Target, the heme-degrading monooxygenase HmoB from Bacilli: MFEAHNRLQVQSEEQSQMLEQRFSKAAEHMKKVPGFVKFSMLRAHDGSHYLVKTLWESEQHFHDWVKSPHFQAAHGGREQGGQAEVATYRVIY

Starting antibody Fv: VH: QVQLQQSGAELARPGASVKLSCKATGYTSDFSLFQWVKQRPGQGMEWIGAILTPDGDARYTQKFKGKATLTADKSSSTAFMQLRSLASEDSAVYYCARQPLTLFGWSSEYWGQGTTLTVSS VL: QAVVTQESALTTSPGETVTLTCRSSTGIGSEEYSINWVQEKPDHLFTGLIGGTSNRFPGVPARFSGSLIGDKAALTITGAQTEDEAIYFCALESFNSTVFGGGTKLTVL

Here is the predicted structure of the unmutated complex.
Amino acid sequence: MFEAHNRLQVQSEEQSQMLEQRFSKAAEHMKKVPGFVKFSMLRAHDGSHYLVKTLWESEQHFHDWVKSPHFQAAHGGREQGGQAEVATYRVIY
Amino acid sequence: QVQLQQSGAELARPGASVKLSCKATGYTSDFSLFQWVKQRPGQGMEWIGAILTPDGDARYTQKFKGKATLTADKSSSTAFMQLRSLASEDSAVYYCARQPLTLFGWSSEYWGQGTTLTVSS
Amino acid sequence: QAVVTQESALTTSPGETVTLTCRSSTGIGSEEYSINWVQEKPDHLFTGLIGGTSNRFPGVPARFSGSLIGDKAALTITGAQTEDEAIYFCALESFNSTVFGGGTKLTVL
Repeated sequence: MFEAHNRLQVQSEEQSQMLEQRFSKAAEHMKKVPGFVKFSMLRAHDGSHYLVKTLWESEQHFHDWVKSPHFQAAHGGREQGGQAEVATYRVIY
Repeated sequence: QVQLQQSGAELARPGASVKLSCKATGYTSDFSLFQWVKQRPGQGMEWIGAILTPDGDARYTQKFKGKATLTADKSSSTAFMQLRSLASEDSAVYYCARQPLTLFGWSSEYWGQGTTLTVSS
Repeated sequence: QAVVTQESALTTSPGETVTLTCRSSTGIGSEEYSINWVQEKPDHLFTGLIGGTSNRFPGVPARFSGSLIGDKAALTITGAQTEDEAIYFCALESFNSTVFGGGTKLTVL
């Protein structure tokens, strides 16, 4: 399995509520993506940021998603600024 | 604070090959899309192709299939473009651009300073 | 293959609002590509401004905004400044292909 992480800084509580709603909708759309397993959105204990995690059956499924029109559609209408680049992981256990 | 440093100007003869480089500094991501663009005076901007660094998957405009080969070395965060069978119409400025990945979009588009290629007999 | 068309040149003055447009022979607003705007300043300095039609990249001044207006994509500069004198390219970007417009030369007098 393969996992991708994205860290999002919290700028205000208003923004936080919007982000949580937007990612809840994104998680529903992700159910149709081949090889997608699980979406998780975690808030840091100190409230400073979110960790958004996507779990995939394989690295190739994640790469195929990034190349797909589904990803382009999400890219064109979504979050700007304050984002870290994606970190990727091979799941060991 | 991502910077793209492209290799220096090239002077080549017709029929030769050159390999241009584009090094990204100031980041550590394994996962980027590098694009290559050709610009000639009066010809506008032509997209040559793109490469996705994790798997080396490349795409080319039909015009550049067989002319250009895109590769990448993710350990050095460097993208490469080889141009073969050089002719006078290959004289241009070549740019690379990089888009780091975020889960629900690309964060920014960074451009290199360009590499001038001159092909003369 | 799409043909992306932009005004060849526009002139504005400091403090004025100017709108640059971008249209495609196959229509604008497809979900198969991202509509991006790129600025070229003298000495081949390229800077990404807008991605996904309206999303300003980090560090881009707030006076730049992107939108769809009818059958066109638009880049609006609200309160143009002399340093905004540049060539502005519209691009329809995807992993499989990117198509550039011819660029609009903006003069700020």

The site on HmoB includes a helical stretch from Glu59 to Ala73, the loop residues that follow as far as Val86, helical Phe23, and strand residues such as Asn6, Thr54 and Thr88. It presents a mixture of aromatic, aliphatic and charged side chains.

All structures and binding effects described here are computational predictions, with no experimental measurement behind them. Antibody residues are labelled VH or VL and numbered sequentially along each chain; residues without a chain label belong to the target. Each step is compared with the template, the best design up to that point. The first template is the starting Fv, which cannot be placed reliably on HmoB.

## Step 1: VH G105P and VL N55D

Following VH G105P in CDR-H3 and VL N55D in CDR-L2, predicted binding to the target is reduced. Proline restricts a backbone that glycine leaves flexible, and aspartate adds a negative charge. Neither design has a dependable orientation, so contacts cannot explain the loss or assign it to one substitution. The template is kept.

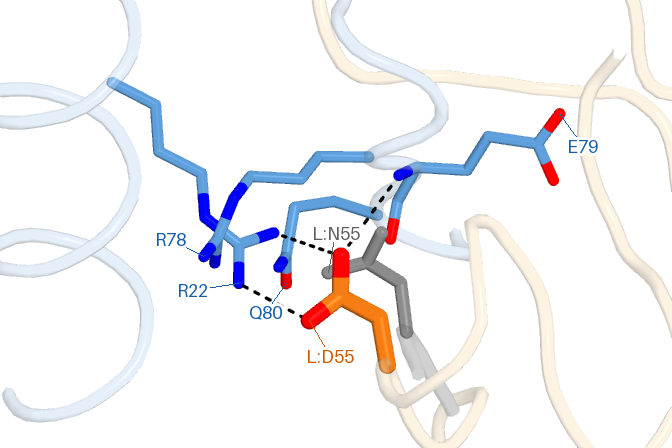
VL N55D near target Arg22, Arg78, Glu79 and Gln80, with the old binder laid onto the new pose; the old side chain is gray, the new one orange and the target's residues blue. Throughout, dashed lines are the polar contacts of just the one model drawn; the text counts only contacts that most of the models share.

## Step 2: VH L101V and VH T102I

The predicted affinity of the VH L101V and VH T102I variant, set against the template, comes out behind. The pair shortens one hydrophobic side chain in CDR-H3 and removes the hydroxyl from its neighbor. The binding mode stays unresolved, leaving the cause unknown, and both substitutions are dropped.

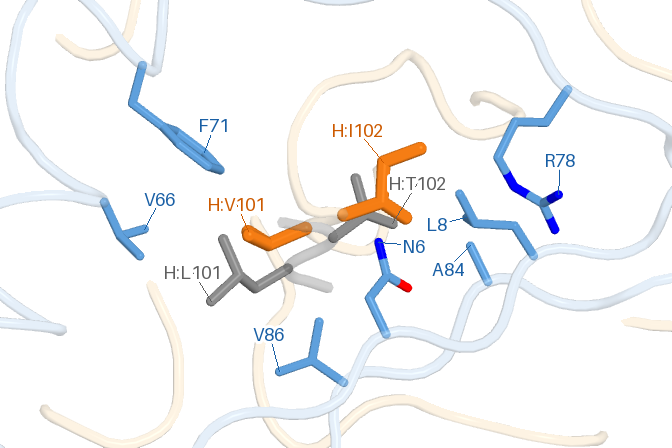
VH L101V and VH T102I with target Asn6, Leu8, Val66, Phe71, Arg78, Ala84 and Val86.

## Step 3: VH R98S

With VH R98S in place, modelled binding stays about level. A long, positive side chain at the base of CDR-H3 gives way to a small polar one that makes no consistent contact with HmoB. The template's uncertain placement prevents a comparison with the arginine's contacts. VH Arg98 is retained.

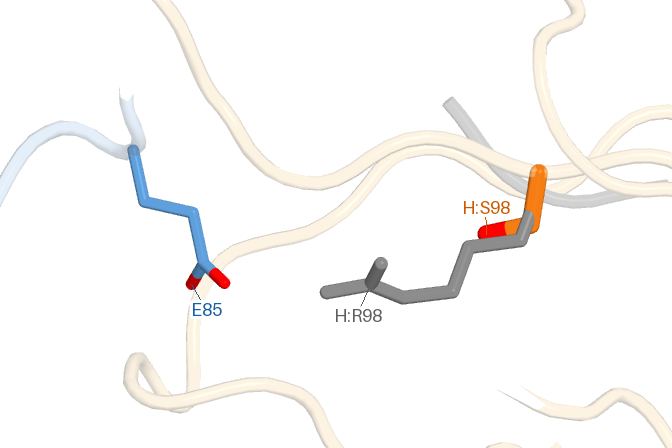
VH R98S with target Glu85.

## Step 4: VL F95N

The computed comparison of VL F95N with the template is negative for binding. This CDR-L3 position trades an aromatic ring for a small amide. Lost hydrophobic surface could be responsible, but neither model is settled enough to show it. The substitution is discarded.

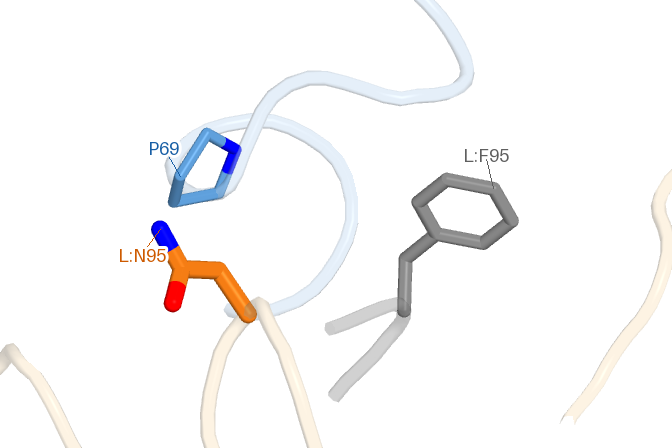
VL F95N near target Pro69, with the old binder laid onto the new pose.

## Step 5: VH R98N and VL F95W

Binding is evaluated for VH R98N with VL F95W, which together hurt it in the prediction. The first removes a charge from CDR-H3, and the second enlarges the ring in CDR-L3. There is again no reliable complex to interpret, and the two effects cannot be separated. The starting Fv remains the template.

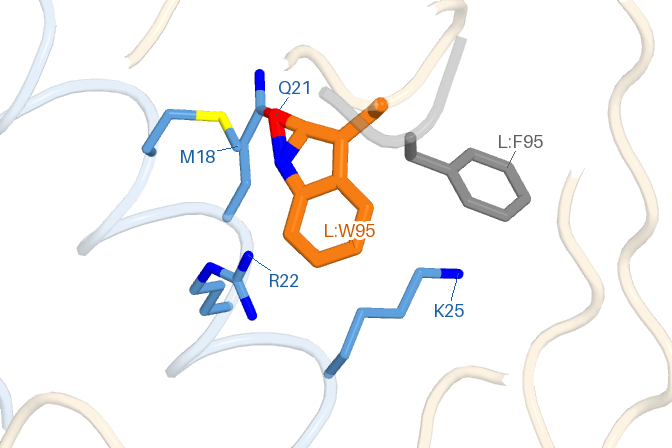
VL F95W near target Met18, Gln21, Arg22 and Lys25, with the old binder laid onto the new pose.

## Step 6: VH L52F

Following VH L52F in CDR-H2, predicted binding is enhanced. The Fv now takes up a defined position, with VH Phe52 resting against His63, Val66 and Lys67 on the target's helix. A broad, flat ring probably covers the histidine, the valine and the aliphatic part of the lysine better than leucine can. This variant becomes the template.

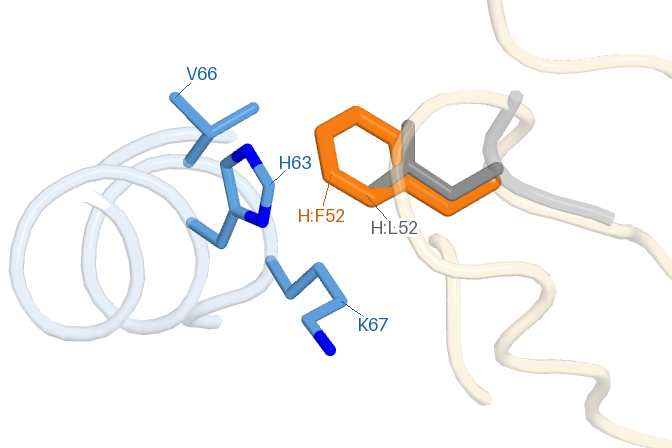
VH L52F with target His63, Val66 and Lys67.

## Step 7: VH P100L and VL E93K

The expected affinity of the variant carrying VH P100L and VL E93K comes out ahead of the template. In CDR-H3, VH Pro100 lies against Glu85, whereas the leucine has no lasting partner. In CDR-L3, VL Glu93 makes no regular contact, and the lysine only grazes Gln72. Elsewhere, VH Phe31 loses His63 and VL Asn55 loses Arg78.

These contacts do not account for the gain. Releasing the proline's constraint or reversing the VL charge may help, but neither is tested alone. Both substitutions enter the template.

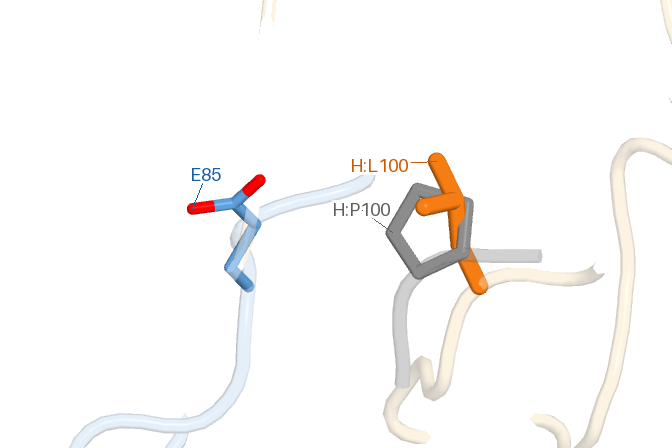
VH P100L with target Glu85.

## Step 8: VH W106L

With VH W106L in place, predicted binding falls. The CDR-H3 tryptophan hydrogen-bonds to the backbone of Val66 and sits against Phe71 and Gln72. Leucine gives up these interactions and merely brushes His75 and Gly76.

The surrounding interface also shifts. VH Ser29 loses Glu85 and VH Leu101 loses Phe71, while VH Phe31 reaches Val86, VH Leu103 reaches Trp65 and VL Glu31 reaches His70. The new contacts apparently cannot replace an indole, which supplies both a large surface and a hydrogen-bond donor. VH Trp106 stays.

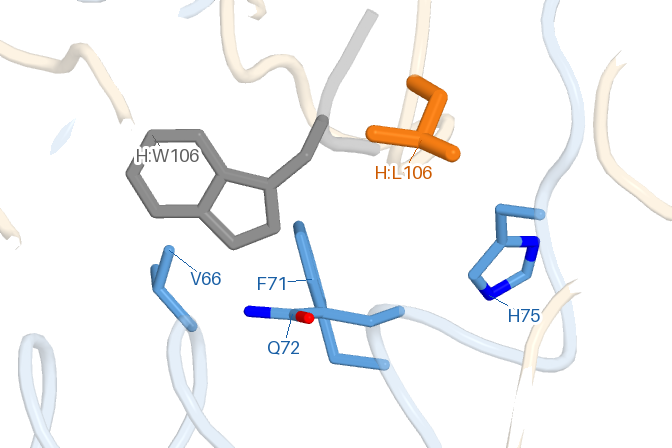
VH W106L with target Val66, Phe71, Gln72 and His75.

## Step 9: VL S94E

Computed against the template, VL S94E is strongly negative for binding. The CDR-L3 serine makes only light contact with Gln72, yet with glutamate the Fv no longer has a well-defined position on the target. The added length or charge may be difficult to accommodate. The template is unchanged.

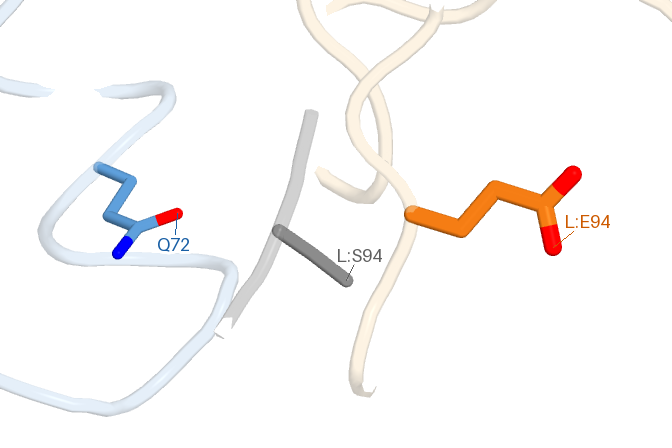
VL S94E near target Gln72, with the variant laid onto the earlier design's pose.

## Step 10: VL S94I

Binding is evaluated for VL S94I, which is predicted to hurt it severely. The serine's slight contact with Gln72 again gives way to an unresolved complex. Isoleucine is uncharged, so charge alone cannot explain both failures at this position. The substitution is rejected.

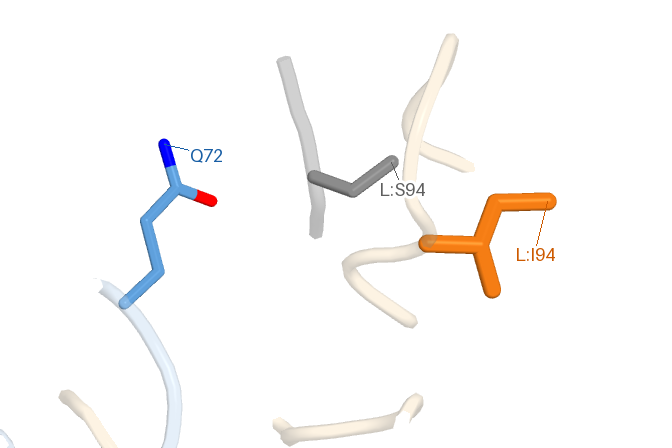
VL S94I near target Gln72, with the variant laid onto the earlier design's pose.

## Step 11: VL S94F

Following VL S94F, modelled binding is greatly reduced, and the placement of the Fv again becomes uncertain. The serine's marginal contact with Gln72 does little to explain three such large losses. One inference is that this position supports the shape of CDR-L3 and tolerates bulky or strongly hydrophobic side chains poorly. VL Ser94 is kept.

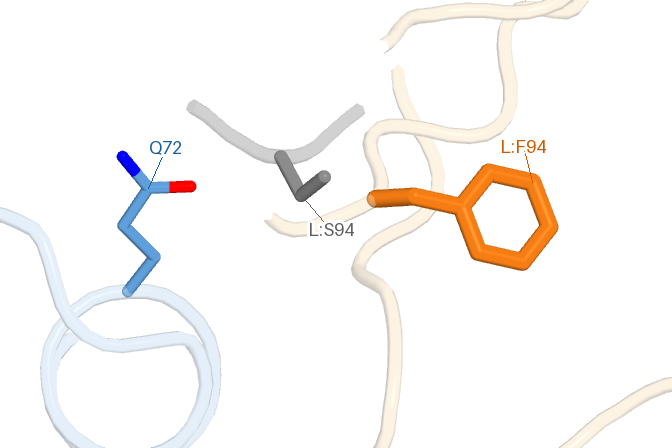
VL S94F near target Gln72, with the variant laid onto the earlier design's pose.

## Step 12: VH L100G and VL S30N

The predicted affinity of the VH L100G and VL S30N variant comes out ahead of the template. VH Gly100 lightly touches Glu85, where the leucine has no regular contact. VL position 30, in CDR-L1, has no consistent partner as either serine or asparagine.

The clearer changes are in CDR-H1, where VH Ser29 gains a hydrogen bond to the backbone of Val86 and VH Phe31 recovers His63. Removing the leucine side chain may let the VH loops settle closer, although the paired change leaves the credit undecided. Both substitutions are carried forward.

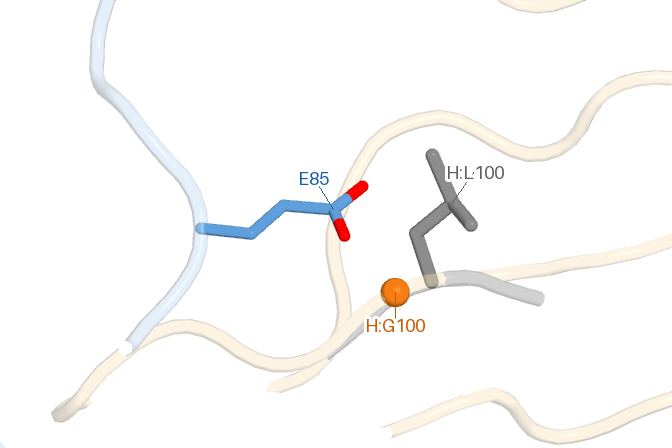
VH L100G with target Glu85.

## Step 13: VH F31Y

With VH F31Y in place, predicted binding rises sharply. The CDR-H1 phenylalanine lies against Phe62, His63 and Thr88. Tyrosine preserves these contacts, adds Val86, and forms hydrogen bonds to Glu59 and His63. In CDR-H3, VH Leu103 also gains contact with His5 and Thr54, and its backbone hydrogen-bonds to Asn6.

The only chemical difference is a hydroxyl. It probably suits this spot because polar partners border the surface that the ring already covers, and the firmer anchor may help seat CDR-H3 against the strands. The variant becomes the template.

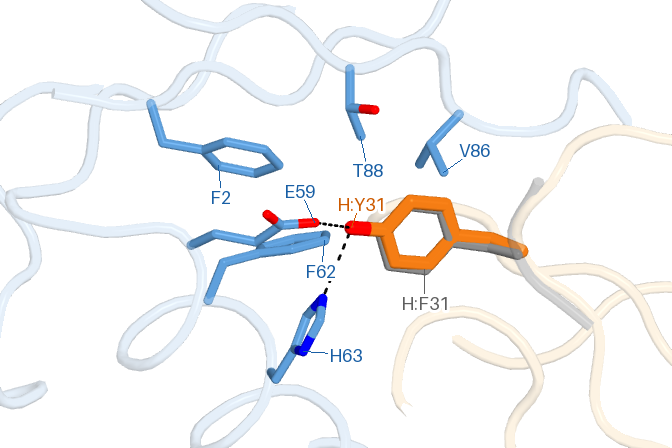
VH F31Y with target Phe2, Glu59, Phe62, His63, Val86 and Thr88.

## Step 14: VL S94N

The computed comparison of VL S94N with the template is essentially flat for binding. Asparagine skims Gln72 much as serine does. Its tolerance, in contrast to glutamate, isoleucine and phenylalanine, suggests a preference for a small, neutral, polar residue, though the template has also improved since those steps. The serine is retained.

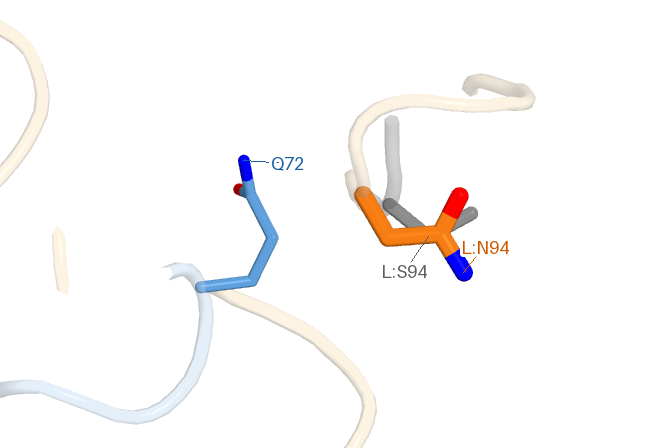
VL S94N with target Gln72.

## Step 15: VL E31D

Binding is evaluated for VL E31D, which neither clearly helps nor hurts in the prediction. The CDR-L1 glutamate hydrogen-bonds to His70, while the shorter aspartate lies against Ala73 instead. VL Asn55 gains Arg78, and both VH Trp106 and VL Phe95 lose contact with Gln72. The exchanges appear to offset one another, and the template stands.

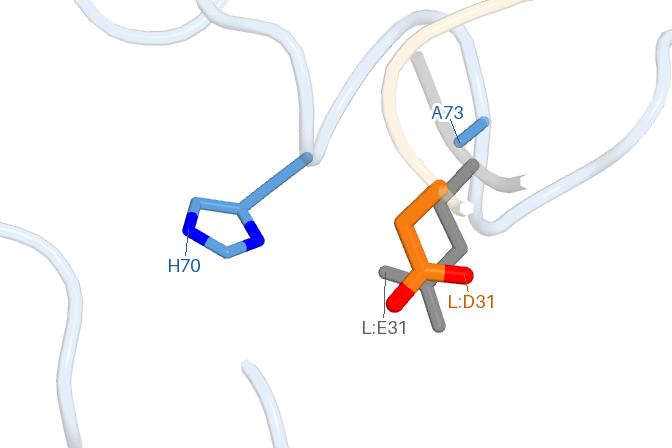
VL E31D with target His70 and Ala73.

## Final design and the preferences of the site

The best design is the variant from step 13: VH: QVQLQQSGAELARPGASVKLSCKATGYTSDYSLFQWVKQRPGQGMEWIGAIFTPDGDARYTQKFKGKATLTADKSSSTAFMQLRSLASEDSAVYYCARQGLTLFGWSSEYWGQGTTLTVSS VL: QAVVTQESALTTSPGETVTLTCRSSTGIGNEEYSINWVQEKPDHLFTGLIGGTSNRFPGVPARFSGSLIGDKAALTITGAQTEDEAIYFCALKSFNSTVFGGGTKLTVL

It differs from the start by VH F31Y, L52F and P100G (by way of leucine), and by VL S30N and E93K. Its predicted binding is far better than that of the starting Fv, and its interface is modelled with confidence.

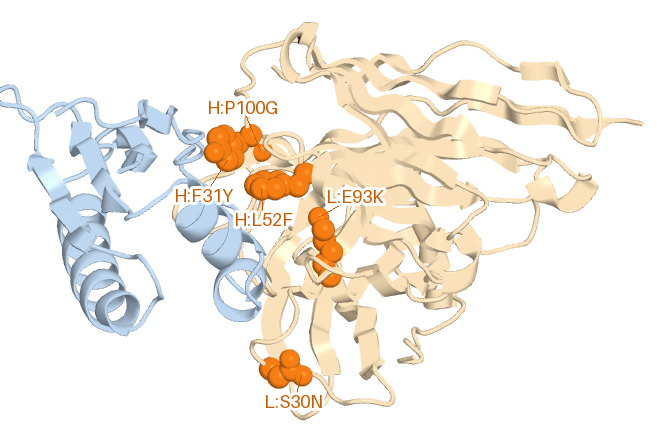
The whole final complex, with the target in pale blue, the binder in pale orange and the side chains that differ from the start as orange spheres.

The predictions favor aromatic side chains along the target's helical stretch, and single substitutions support three of them. VH Tyr31 pairs ring contact at Phe62 with hydrogen bonds to Glu59 and His63. VH Phe52 covers His63, Val66 and Lys67. VH Trp106 lies against Val66, Phe71 and Gln72, and in the final model its hydrogen bond goes to Gln72.

Other preferences rest mainly on the final model. Hydrophobic CDR-H3 residues extend the interface: VH Leu101 meets Phe62, Val66, Phe71 and Val86, VH Leu103 reaches the strands around Asn6, Val52 and Thr54, and VH Phe104 meets Phe23. The two leucines also form hydrogen bonds through their backbones, to Val86 and Asn6 respectively. VL Phe95 adds a ring against Lys67 and Gln72.

Complementary charges surround these contacts. VH Asp55 and VH Asp57 form salt bridges with Lys67, VH Arg98 with Glu85, and VL Arg56 with Glu79. VH Arg59 sits close to the like-charged Lys67, a possible liability that is not tested.

The predictions argue against leucine in place of the aromatic residues at VH 52 and VH 106, and against glutamate or large hydrophobic residues at VL 94. They favor keeping that position small, neutral and polar, even though it makes little contact with HmoB.